Designing a minibinder against an ArsR-type helix-turn-helix protein

An arginine stands on one of the target's helices, offering a positive charge and a long flank beside a stretch of leucines and methionines. The target is an HTH ArsR-type domain-containing protein from Candidatus Methanoperedens nitroreducens, possibly just one domain of it, and the binder is a two-helix protein of 71 residues.

Target: MHDKIKVYKSRYFENHMKFNDDEQKILNQLKKDMPRKIIKILMEHPGASRKEISGEIGITDQAVSWYMKHLRTDGIIVSETLGQFNKYYVSAKAVQIMQNVLQNEPLKAI

Starting binder: QKEKKEKLEAALKDFLRALKAAAKIYNRYQARIRSGRSGGSRELEREFQRMTRRAWDAMDEAVSALLEAQQ

Predicted starting complex, target first:
């Protein structure tokens, strides 16, 4: 099987379901292994630190920072400063989008 | 092929359902913490983490099904 076929079918399938830009950002990150693991950790343990995330996944703090930068740019996570340390959370906006993804489903129930 | 398209759509719906469930569990937990109703917060925290893990396990299965259906 060719990688081109897998990429084409994935993009067609997502476009068929008609997601807005914010939904697409979240879904695209959740299909990727590392971003999905980071989001899972933050949903299970709101307020986790960078070191807690890197220790759980087994990658460097620098690698976590790289993924966190992208997730923050997409509006999926936020940080709060507590003293000298940052605590990370899934953003309220992202949680609201996640809760509502099926409200605009184009699927007919038949 | 029609059967393959149907499998892809089913896997996507499973993924979205699991994602929605995880978000609803999270919002329910946060509402209880803010209201101050949880007198036994350790038990509530364990239940929250158990329910969240179940939703994410379902999401991981759905992602696996998506990847299989795309082959």
């Amino acid at each position: 099987m060719h990688d081109k076929i897998k990429v084409y079918k994935s993009r067609y399938f997502e476009n068929h379901m008609k997601f807005n830009d914010d939904e697409q950002k979240i879904l695209n990150q959740l299909k990727k292994d590392m971003p999905r693991k980071i989001i899972k950790i933050l949903m299970e343990h709101p307020g986790a630190s960078r070191k807690e995330i890197s220790g759980e996944i087994g990658i460097t703090d620098q690698a976590v920072s790289w993924y966190m930068k992208h997730l923050r740019t997409d509006g999926i996570i936020v940080s709060e400063t507590l003293g000298q340390f940052n605590k990370y959370y899934v953003s309220a906006k992202a949680v609201q989008i996640m809760q509502n993804v099926l409200q605009n489903e184009p699927l007919k129930a038949i | 092929q029609k059967e393959k398209k149907e499998k892809l759509e089913a896997a996507l719906k499973d993924f979205l359902r699991a994602l929605k469930a995880a978000a609803k569990i999270y919002n329910r937990y946060q509402a209880r913490i803010r209201s101050g109703r949880s007198g036994g917060s350790r038990e509530l925290e364990r239940e929250f983490q158990r329910m969240t893990r179940r939703a994410w396990d379902a999401m991981d299965e759905a992602v696996s099904a998506l990847l299989e259906a795309q082959q």

All structures and effects on binding here come from computation, not experiment. Every mutation is in the binder, and each variant is built on and compared with the incumbent, the best design so far.

Is predicted binding weaker or stronger with E9→M, L19→H and Q71→E, where only L19 has steady contacts, with the target's L30 and M98? Much weaker. No reliable complex emerges. Polar histidine may suit those greasy partners poorly, though the three mutations cannot be separated.

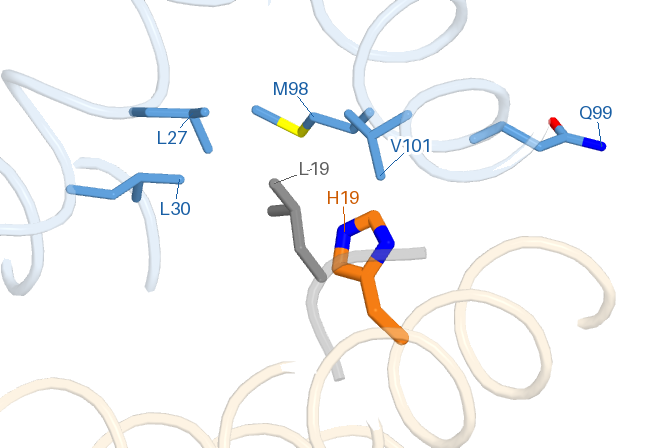
L19→H overlaid on the earlier pose near target L30 and M98, with the old side chain gray, the new one orange and target residues blue. In every panel, a dashed line is a polar contact in that particular model; the text counts only contacts that most of the models share.

Y26 rests on the target's M43, P46 and V95, and W56 spans its L30, R36, I39, K40 and M43. With Y26→H and W56→F, is modelled binding tightened or loosened? Greatly loosened, with no dependable placement. Shrinking both rings probably leaves too much nonpolar surface uncovered.

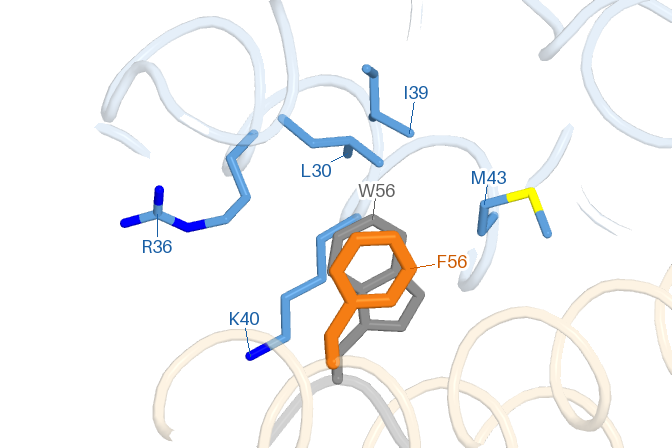
W56→F with target L30, R36, I39, K40 and M43.

How do R17→E and L67→R change predicted affinity, when R17 only grazes the target's L102 and L67 has no steady partner? They raise it, and both are carried forward. E17 settles against L102. R67 forms a salt bridge with the target's D33 and a hydrogen bond to its K31 backbone. These plausibly outweigh the nearby like charge of target R36, though E17 may contribute too.

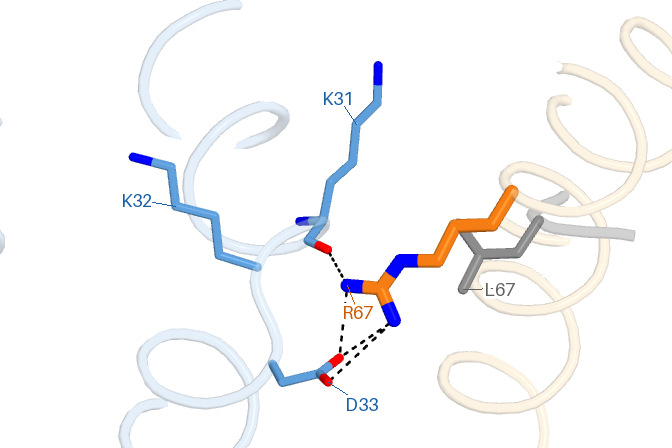
L67→R with target K31, K32 and D33.

A23 nestles against the target's M98 and Q99, while Q1 and K5 lack steady contacts. Is it correct that a variant with Q1→H, K5→M and A23→N is predicted to outperform the incumbent? No, it falls far short and finds no convincing pose. Asparagine may be too large and polar for alanine's spot.

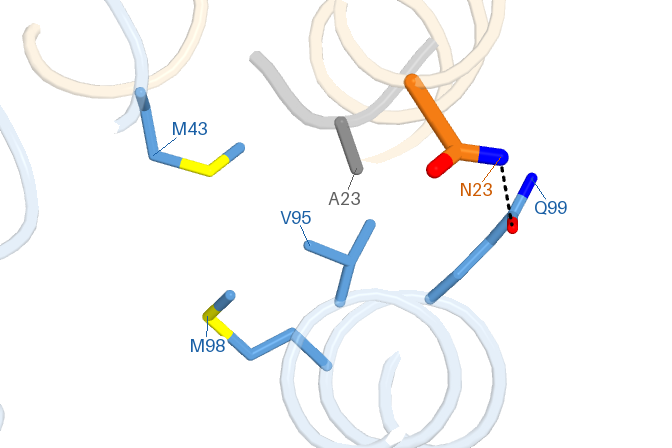
A23→N with target M43, V95, M98 and Q99.

N27 hydrogen-bonds to the target's Q99, and V63 leans on its R36. Should binding be weaker or stronger with N27→V and V63→Q? Weaker, in the model. V27 touches the target's V95 and Q63 hydrogen-bonds to R36, but the Q99 bond is gone, as is the one from binder R67 to the target backbone. The gains apparently fail to repay the losses.

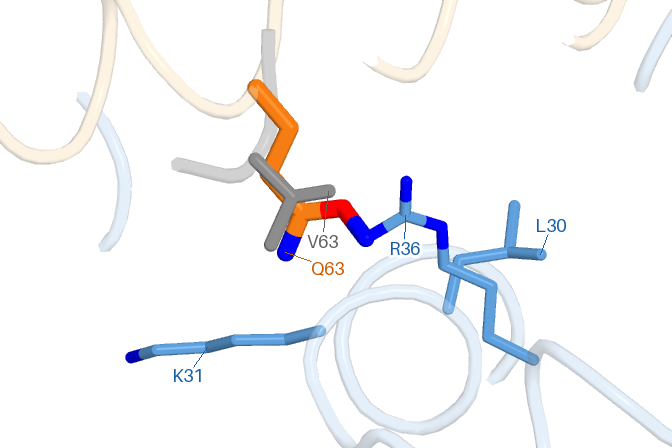
V63→Q with target L30, K31 and R36.

Do Q1→G, K20→A and A22→T tighten or loosen predicted binding, given that Q1 has no steady partner, K20 lies along the target's Q99 and L102, and A22 skims its M43? Seemingly neither, so the incumbent stays. A20 and T22 make only faint contacts, both including target M98, which suggests the lysine is dispensable.

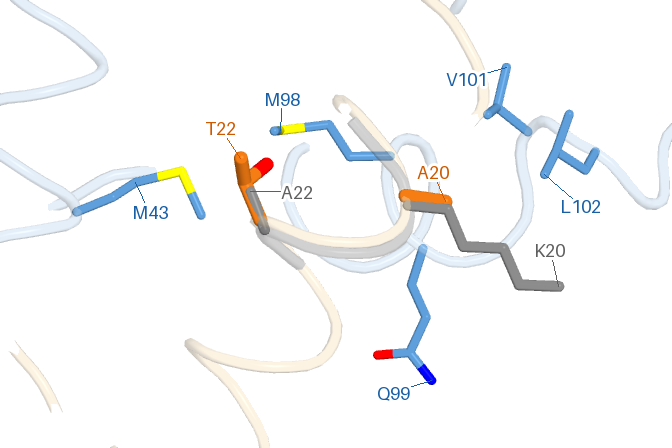
K20→A and A22→T with target M43, M98, Q99, V101 and L102.

K20 and A23 both meet the target's Q99, and D60 forms a salt bridge with its R36. What do K20→N, A23→L and D60→E do to computed affinity? They lower it sharply. N20 and L23 touch target L102, but E60 hardly reaches R36 and binder W56 loses target I39. Extra bulk at 23 may displace the binder, and keeping the charge at 60 does not keep the bridge.

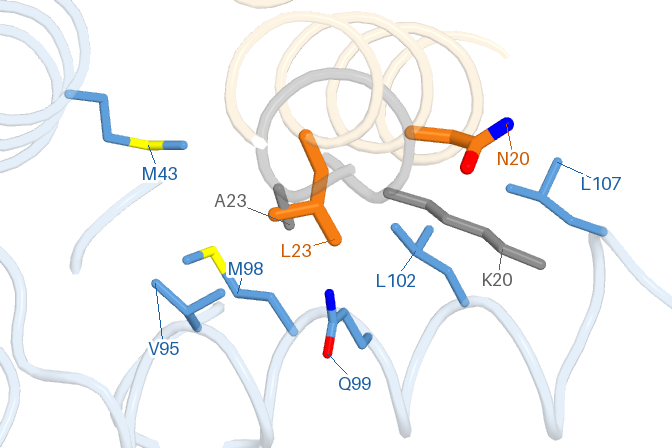
A23→L and K20→N with target M43, V95, M98, Q99 and L102.

E9 brushes the target's E14 and N15, while L16 sits among its M17, F19, L27, V101 and L102. Is a variant with E9→D and L16→R expected to beat the incumbent? No, it does far worse, and its position is unresolved. Burying a charge in that hydrophobic cluster is the likely cost.

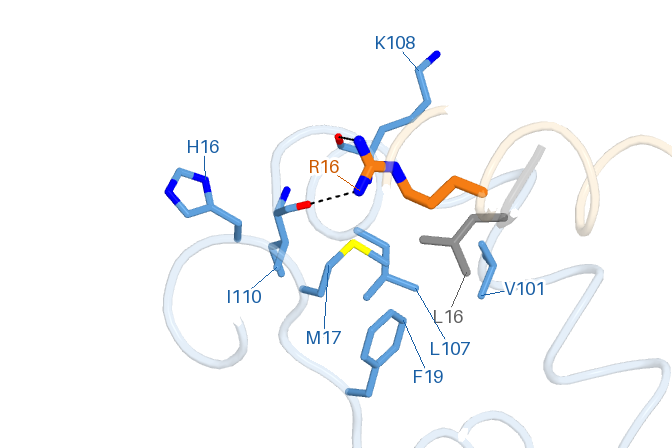
L16→R with target H16, M17, F19 and V101.

Weaker or stronger in the model: the binder with F15→Q and D60→V, which replace a ring against the target's L27 and L30 and the acid paired with its R36? Far weaker. No trustworthy arrangement appears. Losing either the nonpolar cover or the salt bridge could be responsible.

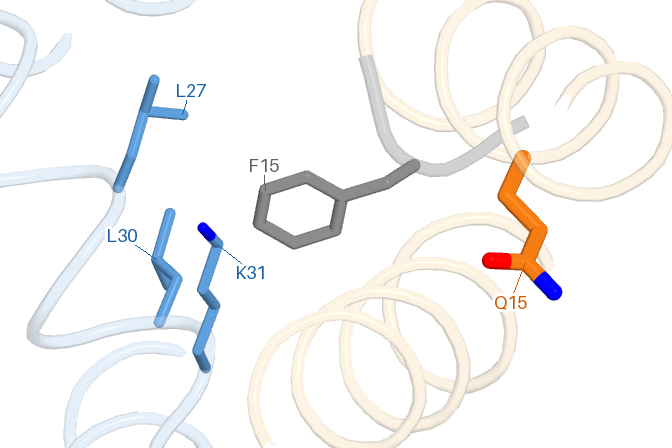
F15→Q overlaid on the earlier pose, with target L27, L30 and K31.

With K20→P and A22→I, at positions that lie against the target's Q99 and L102 and lightly against its M43, respectively, is predicted binding tightened or loosened? Tightened, and this becomes the incumbent. P20 keeps contact with Q99, while I22 engages target M43 and M98. Better nonpolar filling may explain it. Proline usually strains a helix, so its success here is surprising, and its own share is unknown.

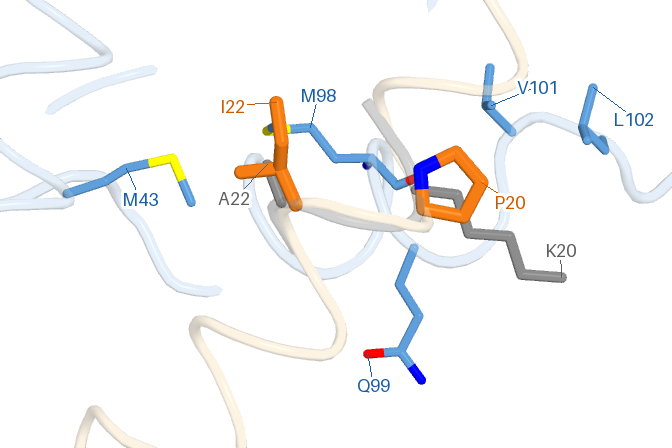
K20→P and A22→I with target M43, M98, Q99, V101 and L102.

I33 touches the target's P46, and W56 now lies on its K40 and M43. How do I33→K and W56→F affect modelled affinity? They cut it steeply, leaving no credible complex. A charge beside the proline and a smaller ring could each erode hydrophobic contact.

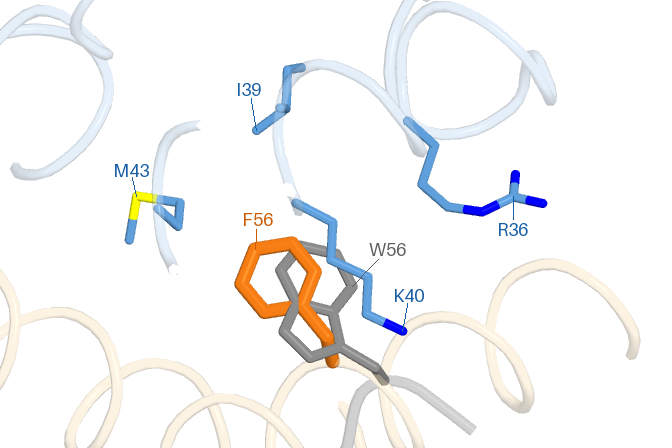
W56→F with target R36, I39, K40 and M43.

On this incumbent, Y26 contacts the target's M43 and V95, and W56 its K40 and M43. Do Y26→H and W56→F give a better predicted binder this time? No, a much poorer one, again without a settled pose. The mutations adopted since evidently cannot compensate for two smaller rings.

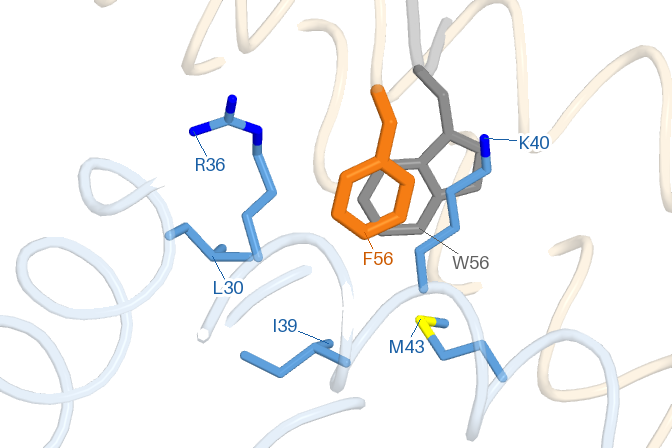
W56→F overlaid on the earlier pose, with target L30, R36, I39, K40 and M43.

F48 rests against the target's M43 and E44, and W56 also meets M43. Is computed binding weaker or stronger with F48→Y and W56→F? Weaker. Y48 hydrogen-bonds to the M43 backbone, and F56 reaches target L30, R36, I39, K40 and M43. Those contacts do not explain the drop, although binder F15 and L16 both lose target L27.

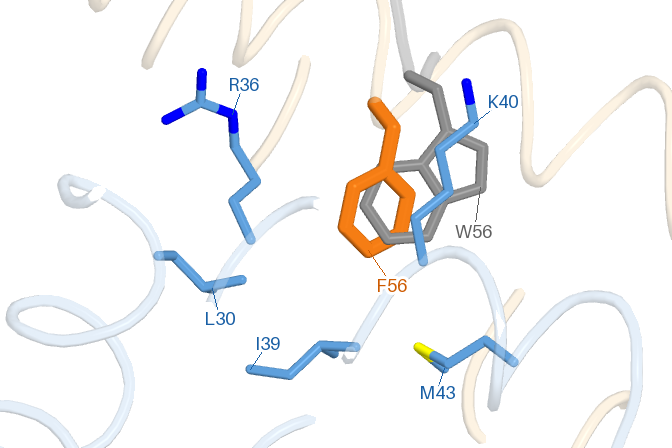
W56→F with target L30, R36, I39, K40 and M43.

Do G40→L, F48→Y and M59→L tighten or loosen predicted binding, where G40 has no steady contact, F48 meets the target's M43 and E44, and M59 its L30 and R36? They tighten it, and all three are kept. L40 stays out of contact and L59 retains both partners. Y48 again bonds to the M43 backbone, and binder Y26 to that of target V90. The previous variant has these bonds and the L27 losses too, so the difference probably lies in keeping W56 or adding the leucines.

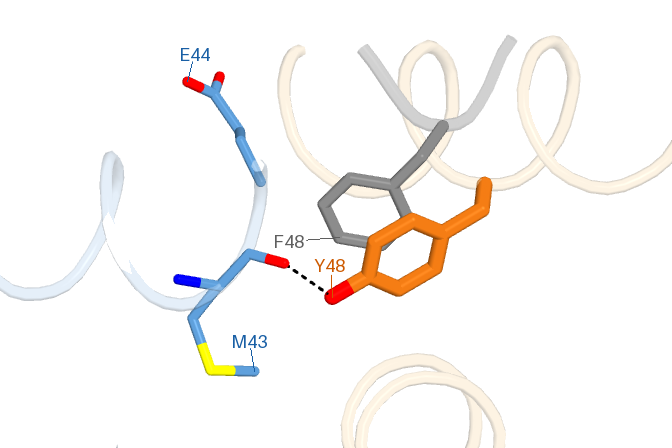
F48→Y with target M43 and E44.

I33 grazes the target's P46 and Y89. W56 covers its I39, K40 and M43 and hydrogen-bonds to the backbone of R36, which V63 also touches. How do I33→L, W56→F and V63→W change predicted affinity? They lower it. L33 meets P46, and W63 adds target K31 and I110. F56 keeps the nonpolar contacts but lacks tryptophan's ring NH, so the lost hydrogen bond may be part of the cost.

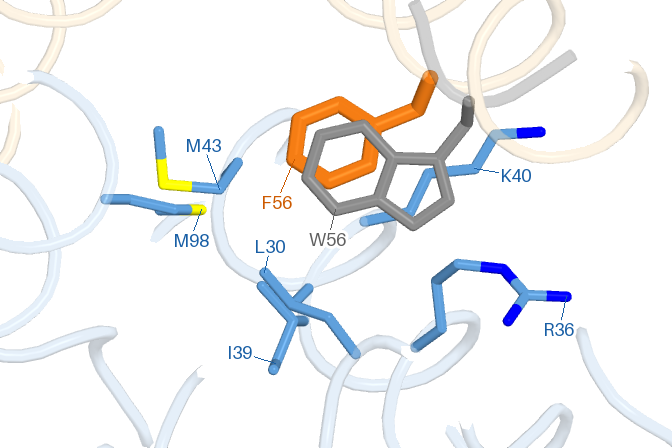
W56→F with target L30, R36, I39, K40, M43 and M98.

E17 now has no steady partner, and P20 sits against the target's Q99 and V101. Is a variant with E17→S and P20→L predicted to outperform the incumbent? No, it underperforms. S17 skims target L102 and L20 keeps only Q99. Farther along, binder Y26 loses target P46 and V90, hydrogen bond included, suggesting that the helix sits differently.

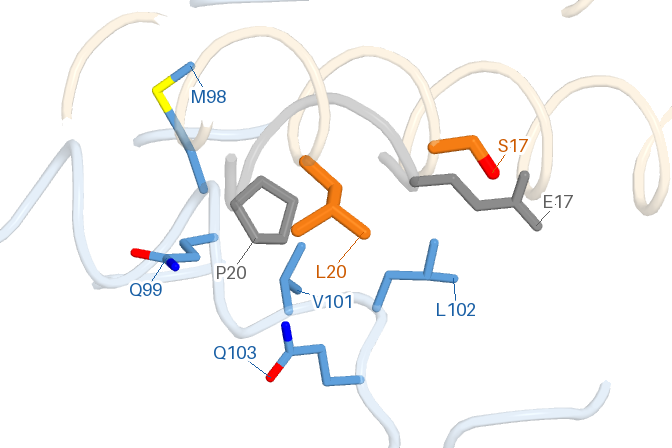
P20→L and E17→S with target M98, Q99, V101, L102 and Q103.

Is modelled binding weaker or stronger with L12→Y, L19→D and D60→Q, whose original residues engage the target's M17, M98 and R36, respectively? Much weaker, and the binder cannot be placed with confidence. An acid against methionine and a neutralized salt bridge are both plausible causes, while tyrosine's effect is unclear.

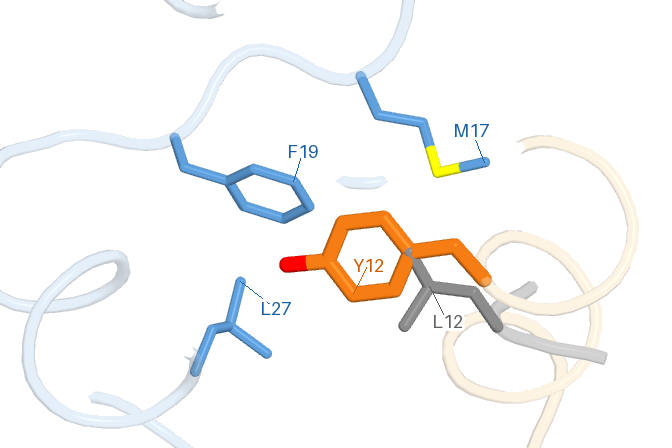
L12→Y overlaid on the earlier pose, with target M17, F19 and L27.

With E17→R at a position lacking steady contact, and P20→L beside the target's Q99 and V101, is predicted binding tightened or loosened? Loosened. R17 reaches target L102, but L20 again misses V101 and binder Y26 loses the same partners. A similar result with serine or arginine at 17 points toward P20→L, although both variants also give up the glutamate.

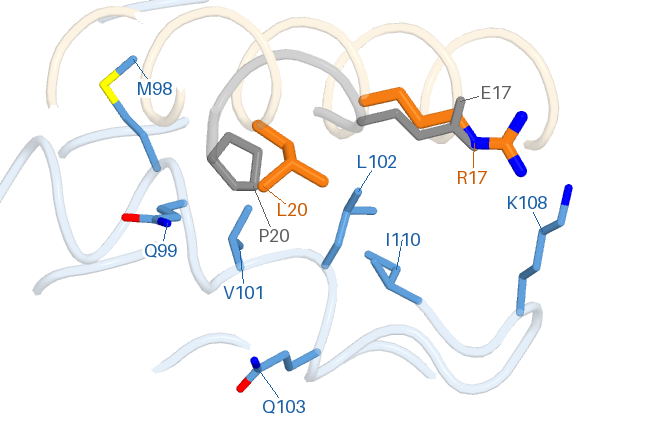
P20→L and E17→R with target M98, Q99, V101 and L102.

P20 contacts the target's Q99 and V101, K24 brushes Q99, and A65 has no steady partner. What do P20→K, K24→S and A65→R do to expected affinity? They reduce it. K20 and S24 touch Q99 only lightly, and R65 finds no partner. Binder Y26 once more loses target P46 and V90, so proline may help seat this helix in the incumbent.

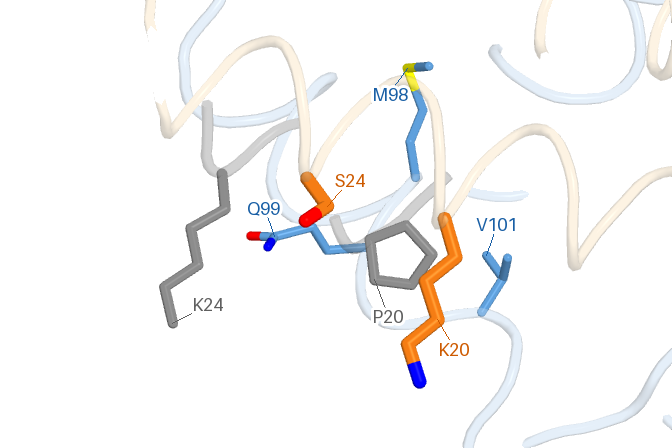
P20→K and K24→S with target M98, Q99 and V101.

The best design overall carries R17→E, K20→P, A22→I, G40→L, F48→Y, M59→L and L67→R. It is predicted to bind far better than the start, with a confidently modelled interface.

Final binder: QKEKKEKLEAALKDFLEALPAIAKIYNRYQARIRSGRSGLSRELEREYQRMTRRAWDALDEAVSALREAQQ

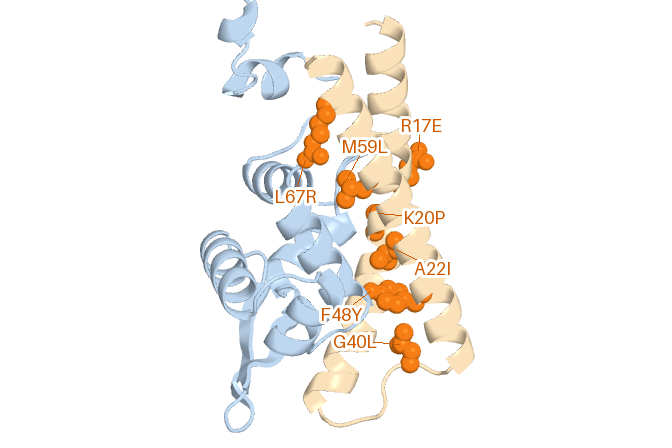
The final complex, with the target pale blue, the binder pale orange and side chains that differ from the start as orange spheres.

For this target, the predictions favor a hydrophobic first helix, with binder L12, F15, L16 and L19 covering target M17, L30, F19 and M98. Near target Q99, they favor proline at 20 and a small alanine at 23, with isoleucine at 22 arriving alongside the proline. Large aromatics suit the surface around target M43: binder Y26, Y48 and W56 each combine nonpolar contact with a backbone hydrogen bond, to target V90, M43 and R36, respectively. On the second helix, binder L59 and V63 flank target R36, D60 pairs with its charge, and R67 pairs with target D33.

The predictions disfavor polar or charged residues at binder positions 15, 16 and 19, bulk at 23, smaller rings at 26 and 56, and replacing D60 or, once installed, P20. Because the mutations always come in groups, these are inferences from recurring patterns and chemistry.